# Side-chain replacements in an antibody Fv against a Mahella australiensis phage head-tail adaptor

The target was the phage head-tail adaptor from Mahella australiensis, possibly a single domain of it.

Target sequence: MYWVVKAMDAIDAMIAATNNLIAENPSKISIHRTEYIEDENGGRKKVEITLPPFSGRLVPSAAKPQMVRDEAGGLVRASWTLIAPPEADIRVGSDVEDTFIVNGQTFKVVGVIYRKWHDQAYAIHAEAEVML

Starting Fv, numbered sequentially along each chain: VH: DVQLQESGPSLVKPSQTLSLTCSVTGDSSSNYDWSWIRKFPGNRLEYMGYVLFERVTAYNPSLKSRISITRDTSKNQYYLDLNSVTTEDTATYYCANQSLDYWGQGTLVTVSA VL: DIVLTQSPATLSVTPGNSVSLSCRASQSVKNILHWYQQKSHESPRLLIKFANKLESGIPSRFSGSGSGTDFTLSINSVETEDFGMYFCQQQYNLISTFGGGTKLEIK

A model of the two together, with the target as the first chain:
């Protein structure tokens, strides 16, 4: 596929390429974030929020073709990639759990990869695993 | 860190297809997309083109009917194919990331009968 | 196409002196102009990105200035390892272009 860049900086054109790729098969993504923070008694408390939605594209992971059984006993692919615009707030870490729902299926973010031009990201590829 | 290495033939006959491979290693390699550049005798550099997301390509208009850049994600390799070469395609060929801050060592390709 | 014109084509300098290399663009590239060094039998090495940002690991005697169409690479107190080719490159367009280069050589 050929695309024309006019009056745009190169980074803006690469971000546009990301958004065009997402637009071919988009899903509305709302990240549900669980954070664990220290309370005043030295324990941990759970804080949950849902972030504003963004448009993303969920595709099966070619590198991890494993199948698992869902609640109905059907086989589904365990590993997926969420393609997101670079401004999306998607996190992974020991004190945070990001999840999202697509077509009734819940996914957990297990990795975050930024596609970069110099120090500037033009796409996020979030690794996700199906939650059953 | 990212490391790149070009491989392929050093001598190609006119009218044949020049095919080169860029092998990419390093723990940051999944953060980048890739491009090809060549340097002619006389120190002129030419940006040849790039591939994003294994499918979105752009090519220098001077090469657009002859060039193809592709990626094999499973091998972390990128390929350059340049069809119908002439002696004017003799150059050192480099692969690099798209921002051009990581470069391979370069491979000299001579086009000669 | 955005044409980058570098001058001079060759610059002879005695080590210890300072030099400036020019790159002029045929139209504005904003600040999206980078400088590379290439020594014999080596790959290009990024020195300066976005007109004036020094790349990590590059000595502080290198600096860049300019915006729009006129850009300058400055080397304060040239050292013997600085001799070689210098190229400017614009990435304002997706299909990038390079200048013709300036050869920095010992006087």
């Amino acid at each position: 596929m050929y695309w024309v860049v006019k009056a745009m900086d190169a980074i803006d054109a690469m971000i546009a390429a990301t958004n065009n790729l997402i637009a071919e098969n988009p899903s509305k993504i709302s990240i549900h974030r669980t954070e664990y923070i220290e309370d005043e008694n030295g324990g941990r408390k759970k804080v949950e929020i849902t972030l504003p939605p963004f448009s993303g594209r969920l595709v099966p992971s070619a590198a991890k073709p494993q199948m698992v059984r869902d609640e109905a006993g059907g086989l589904v692919r365990a590993s997926w990639t969420l393609i997101a615009p670079p401004e999306a707030d998607i996190r992974v870490g020991s004190d945070v759990e990001d999840t999202f729902i697509v077509n009734g299926q819940t996914f957990k973010v297990v990795g975050v990869i930024y596609r970069k031009w110099h120090d500037q990201a033009y796409a996020i590829h979030a690794e996700a695993e199906v939650m059953l | 860190d990212v490391q790149l290495q070009e491989s392929g033939p050093s001598l190609v006959k006119p009218s044949q297809t020049l095919s080169l491979t860029c092998s990419v290693t390093g723990d940051s390699s999944s953060n980048y997309d890739w491009s090809w550049i060549r340097k002619f005798p006389g120190n002129r550099l030419e940006y040849m083109g790039y591939v994003l997301f294994e499918r979105v390509t752009a090519y220098n208009p001077s090469l657009k009917s002859r060039i193809s850049i592709t990626r094999d994600t499973s091998k972390n390799q990128y390929y350059l194919d340049l069809n119908s070469v002439t002696t004017e395609d003799t150059a050192t060929y480099y692969c690099a990331n798209q921002s051009l801050d990581y470069w391979g060592q370069g491979t000299l390709v001579t086009v000669s009968a | 196409d955005i044409v980058l014109t570098q001058s001079p084509a060759t610059l002879s300098v005695t080590p210890g002196n300072s030099v400036s290399l020019s790159c002029r663009a045929s139209q504005s590239v904003k600040n999206i102009l980078h400088w590379y060094q290439q020594k014999s039998h080596e790959s290009p090495r990024l020195l300066i990105k976005f007109a004036n940002k020094l790349e990590s690991g590059i000595p502080s005697r290198f600096s860049g200035s300019g915006s729009g169409t006129d850009f300058t690479l400055s080397i304060n107190s040239v050292e013997t390892e600085d001799f070689g080719m210098y190229f400017c490159q614009q990435q304002y367009n997706l299909i990038s272009t390079f200048g013709g280069g300036t050869k920095l050589e010992i006087k």

All structures and effects on binding described here came from computational prediction, not from experiments.

## Round 1

Light-chain p.Tyr92Ile, in CDR-L3, was favored by the calculation. The tyrosine had rested against target Asp9, whereas the isoleucine formed a main-chain hydrogen bond with target Ala10. Since that bond used no side-chain atoms, the smaller residue probably helped by letting the loop settle against the target. This variant became the template.

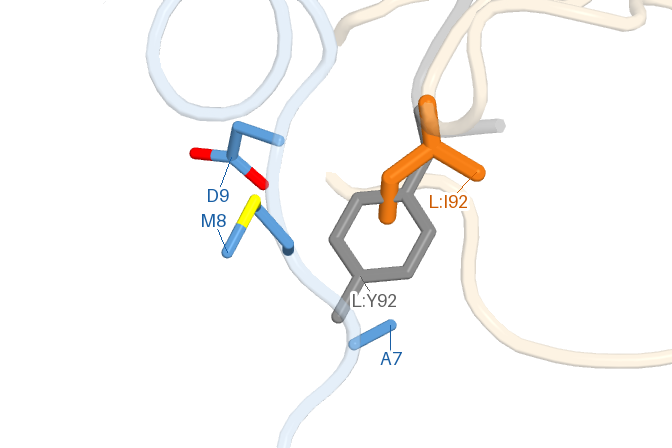
Light-chain p.Tyr92Ile near target Ala7, Met8 and Asp9, with the old side chain gray, the new one orange and target residues blue. The close-ups each come from a single predicted structure, whose polar contacts are dashed; the discussion ignores those that don't recur across predictions.

## Round 2

Heavy-chain p.Asp33Met, in CDR-H1, was predicted to destabilize the complex severely. The aspartate had formed a salt bridge with target Arg115 and a hydrogen bond with target Tyr122. Neutral methionine could not reproduce that carboxylate chemistry, which may explain why no reliable binding mode emerged. Asp33 stayed.

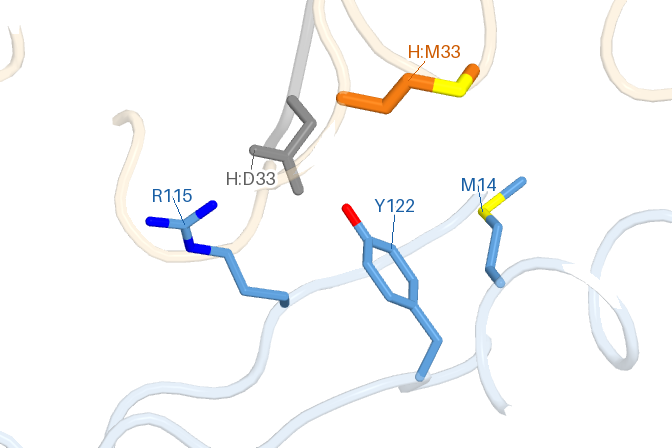
Heavy-chain p.Asp33Met, superimposed on the template's pose, with target Met14, Arg115 and Tyr122.

## Round 3

The calculation strongly disfavored heavy-chain p.Asp33Trp. Tryptophan can stack against arginine, but here the Fv could not be placed with confidence. Both a flexible and an aromatic substitute had now fared poorly, suggesting that target Arg115 and Tyr122 needed a compact, charged partner. The template was unchanged.

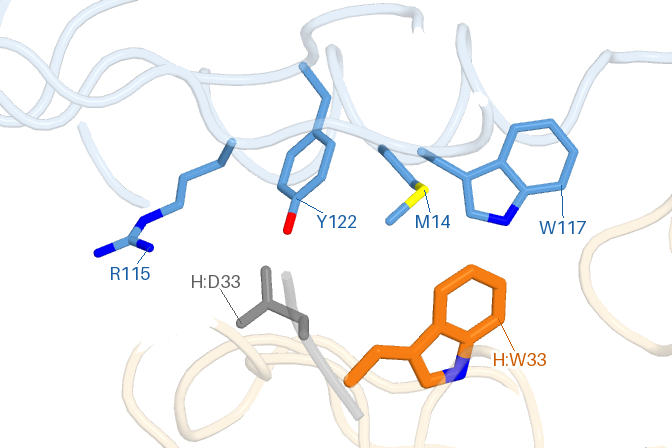
Heavy-chain p.Asp33Trp with target Met14, Arg115, Trp117 and Tyr122.

## Round 4

Together, heavy-chain p.Ser99Tyr and p.Asp101Gln, both in CDR-H3, were expected to reduce affinity sharply. Ser99 had nestled against target His118 and hydrogen-bonded to its backbone, while Asp101 had no consistent target contact. The variant gave no dependable pose. Crowding by the tyrosine was plausible, but the two effects could not be separated, and neither replacement was kept.

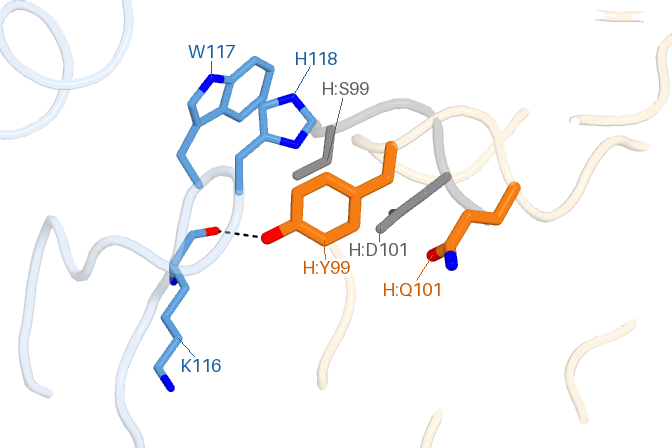
Heavy-chain p.Ser99Tyr and p.Asp101Gln with target Lys116, Trp117 and His118.

## Round 5

Heavy-chain p.Ser30Phe in CDR-H1 and p.Tyr50Pro in CDR-H2 were jointly predicted to stabilize the complex. Position 30 exchanged a backbone hydrogen bond to target Arg115 for hydrophobic contact with target Ile113. Position 50 had no persistent target contact before or after.

Elsewhere, heavy-chain Tyr32 gained a backbone hydrogen bond to target Arg115, heavy-chain Val56 met target Ala17, and light-chain Asn93 bonded to the backbone of target Lys6. Heavy-chain Asn31 lost its bond to the backbone of target Tyr114. Added nonpolar packing or a reshaped CDR-H2 could each have contributed. Both replacements entered the template.

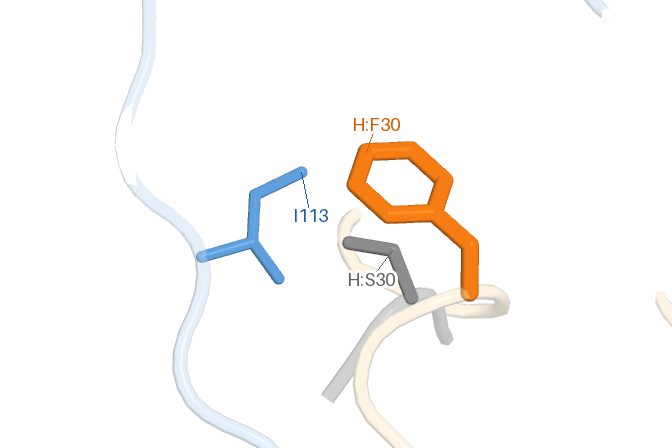
Heavy-chain p.Ser30Phe with target Ile113.

## Round 6

A large drop in affinity was expected from heavy-chain p.Ser99Leu, and it was set aside. The serine's contacts with target His118 gave way to a model with no trustworthy pose. Leucine is bulkier and has no hydroxyl, so both size and polarity may have mattered.

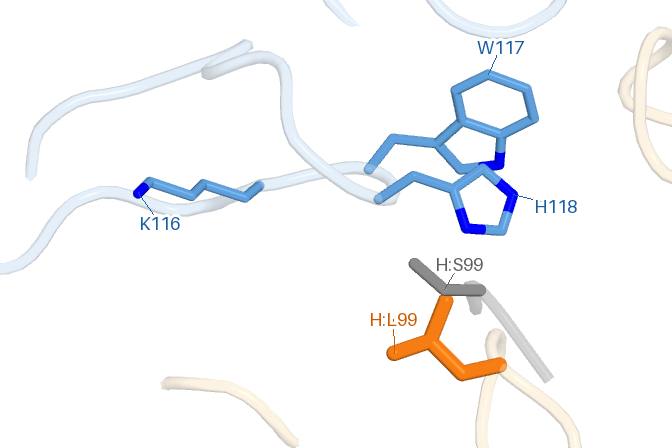
Heavy-chain p.Ser99Leu with target Lys116, Trp117 and His118.

## Round 7

Heavy-chain p.Phe53His, in CDR-H2, was expected to enhance affinity. The phenylalanine had lain between the target's helical Ala17, Thr18 and Leu21 and its Arg115, Tyr122 and Ala123. Histidine still packed against Thr18 and Leu21, and added hydrogen bonds to target Thr18 and His125. A ring with polar nitrogens apparently suited this partly polar pocket.

Nearby, heavy-chain Glu54 gained a salt bridge with target Arg115. Heavy-chain Phe30 left target Ile113 and took over the backbone bond to Arg115 from heavy-chain Tyr32, while heavy-chain Arg55 traded its salt bridge with target Glu24 for packing on Leu21. His53 was carried forward.

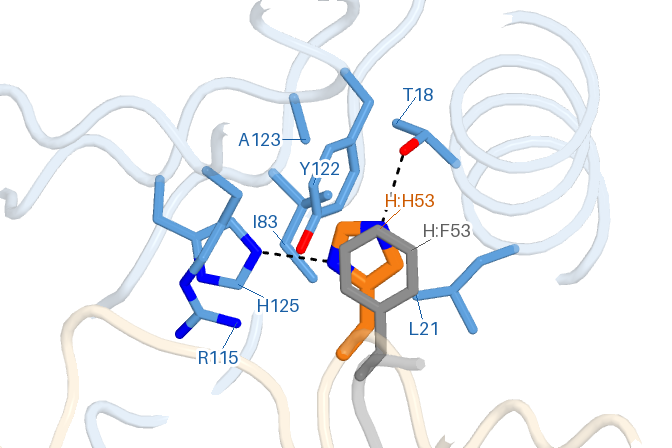
Heavy-chain p.Phe53His with target Thr18, Leu21, Ile83, Arg115, Tyr122, Ala123 and His125.

## Round 8

Heavy-chain p.Tyr32Arg, in CDR-H1, was heavily disfavored by the calculation. Old and new side chains alike only grazed target Arg115, but heavy-chain Gln98 lost its hydrogen bond to the backbone of target Lys116. Repulsion between the arginines was possible, though the contacts did not fully explain so large an effect. Tyr32 remained.

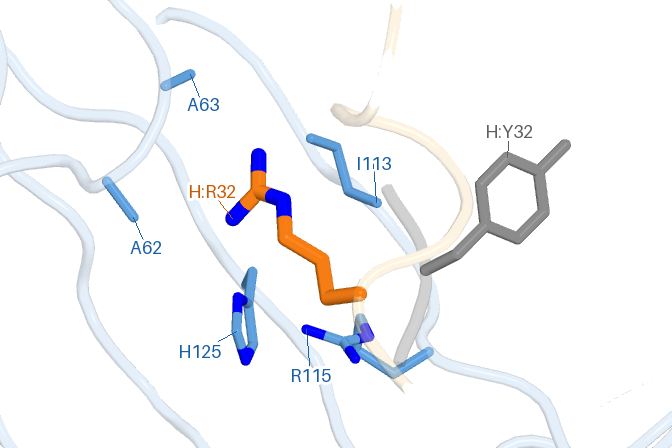
Heavy-chain p.Tyr32Arg with target Ala62, Ala63, Ile113, Arg115 and His125.

## Round 9

Heavy-chain p.Ser99Leu, now on the template containing His53, was again predicted to destabilize the complex greatly. This time the Fv shifted, leaving the leucine away from target His118 and just brushing target Ile113 and Glu127. Light-chain Lys30 lost its salt bridge with target Asp9, and light-chain Phe50 and Gln91 lost their respective packing and hydrogen bond with target Trp117. Leucine seemed not to fit the original arrangement, and serine was retained.

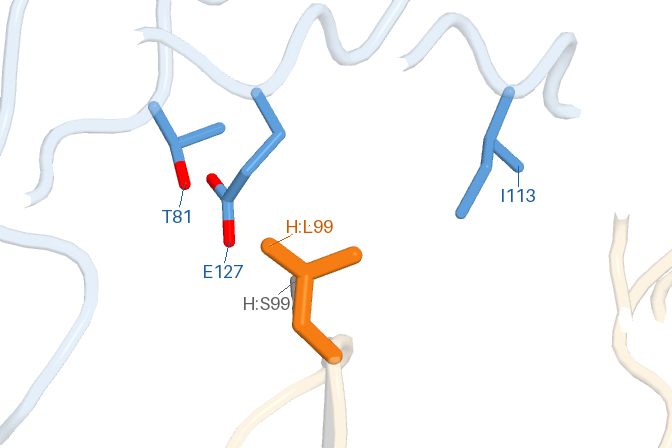
Heavy-chain p.Ser99Leu, with the template superimposed on the new pose, near target Thr81, Ile113 and Glu127.

## Round 10

For heavy-chain p.Ser99Lys, the expected reduction in affinity was large. Lysine made no lasting target contact in place of the serine's hold on target His118. The target's Arg115 also lost its salt bridge with heavy-chain Glu54, Leu21 its packing with heavy-chain Arg55, and Trp117 its packing with light-chain Phe50. Aromatic, aliphatic and charged substitutes had all been larger than serine, pointing to limited room or a need for its short hydroxyl. The template stood.

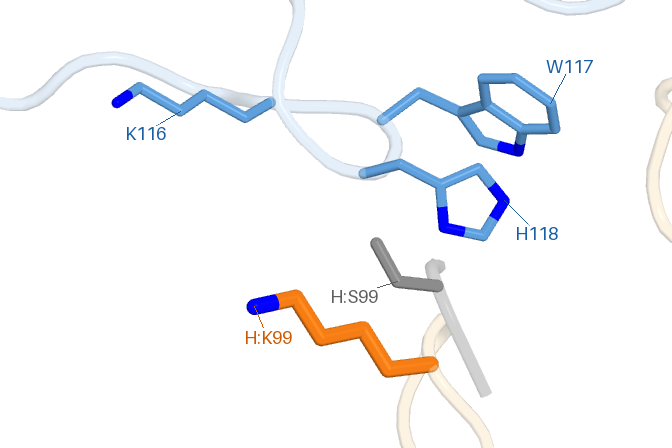
Heavy-chain p.Ser99Lys with target Lys116, Trp117 and His118.

## Round 11

The calculation disfavored light-chain p.Asn93Ile, in CDR-L3. Asparagine had skimmed target Val5, Lys6, Met8, Asp9 and Ala10, and isoleucine skimmed only Lys6, Met8 and Ala10. Light-chain Gln91 gained a hydrogen bond to target His118, so the contacts offered no clear explanation. The replacement was dropped.

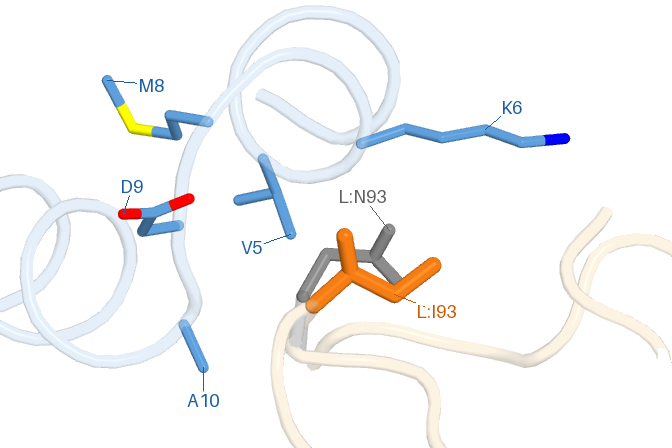
Light-chain p.Asn93Ile with target Val5, Lys6, Met8, Asp9 and Ala10.

## Round 12

Light-chain p.Lys30Arg, in CDR-L1, left predicted affinity essentially unchanged. Arginine preserved the salt bridge with target Asp9, and light-chain Asn93 picked up a bond to the backbone of target Lys6. Either positive side chain seemed adequate, and the template kept lysine.

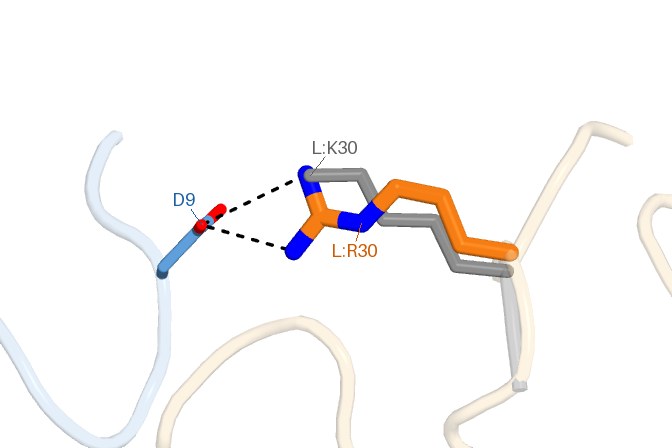
Light-chain p.Lys30Arg with target Asp9.

## Round 13

Heavy-chain p.Tyr59Trp, in CDR-H2, combined with light-chain p.Asn93Asp was predicted to destabilize the complex. Neither residue at heavy-chain position 59 engaged the target consistently, and light-chain Asp93 kept only a faint contact with target Ala10.

In the heavy chain, Phe30 moved from target Ala63 to Ile113, Asp33 gained packing on target Tyr122, and Gln98 lost its bond to the backbone of target Lys116. Light-chain Gln91 switched its hydrogen bond from target Trp117 to His118. An acid near target Asp9 may have been unwelcome, but neither replacement was tested alone. Both were discarded.

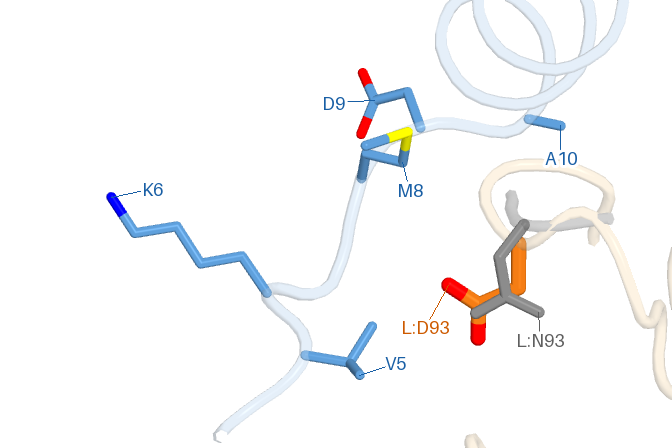
Light-chain p.Asn93Asp with target Val5, Lys6, Met8, Asp9 and Ala10.

## Round 14

Pairing heavy-chain p.His53Asp with light-chain p.Phe50Gln, in CDR-L2, was strongly disfavored by the calculation. His53 had engaged target Thr18, Leu21 and His125, and Phe50 had packed against target Trp117 and His118. With both rings gone, no convincing pose was found. Either loss could have been responsible, and the template was kept.

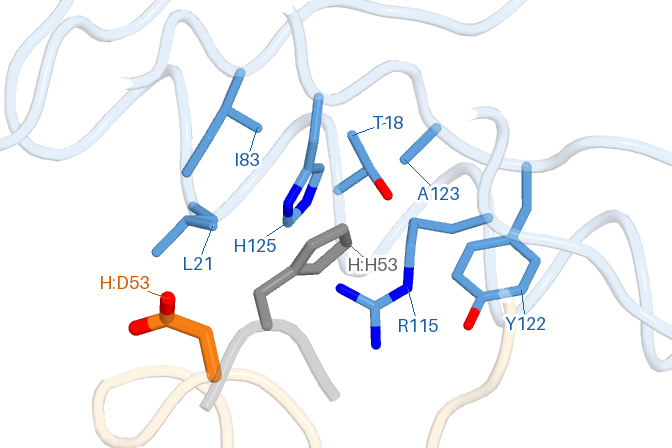
Heavy-chain p.His53Asp with target Thr18, Leu21, Ile83, Arg115, Tyr122, Ala123 and His125.

## The best design and what the target wanted

The best design came from round 7 and carried light-chain p.Tyr92Ile with heavy-chain p.Ser30Phe, p.Tyr50Pro and p.Phe53His. Its interface was modelled with confidence, and the calculation favored it over the starting Fv by a wide margin.

Final sequence: VH: DVQLQESGPSLVKPSQTLSLTCSVTGDSSFNYDWSWIRKFPGNRLEYMGPVLHERVTAYNPSLKSRISITRDTSKNQYYLDLNSVTTEDTATYYCANQSLDYWGQGTLVTVSA VL: DIVLTQSPATLSVTPGNSVSLSCRASQSVKNILHWYQQKSHESPRLLIKFANKLESGIPSRFSGSGSGTDFTLSINSVETEDFGMYFCQQQINLISTFGGGTKLEIK

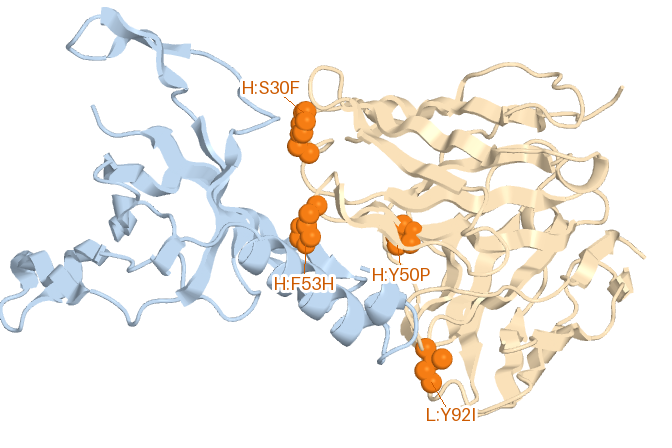
The whole final complex, with the target pale blue, the Fv pale orange and side chains differing from the start as orange spheres.

The predictions favored acidic partners for target Arg115, above all heavy-chain Asp33, which also bonded to target Tyr122, with heavy-chain Glu54 alongside. They favored small, polar heavy-chain Ser99 against target His118, and a hydrogen-bonding ring, heavy-chain His53, among target Thr18, Leu21 and His125. Heavy-chain Phe30, which ended up against target Ala62 and Ala63, was favored as a pair with Pro50.

On the light chain, the favored designs kept Ile32, Phe50 and Gln91 around target Trp117, a positive residue at position 30 facing target Asp9, and Leu94 on target Ala13 and Met14. Isoleucine was preferred to tyrosine at position 92.

The calculations argued against hydrophobic substitutes for heavy-chain Asp33, larger residues at heavy-chain 99, arginine at heavy-chain 32, isoleucine at light-chain 93, and removing the rings of heavy-chain His53 and light-chain Phe50 together.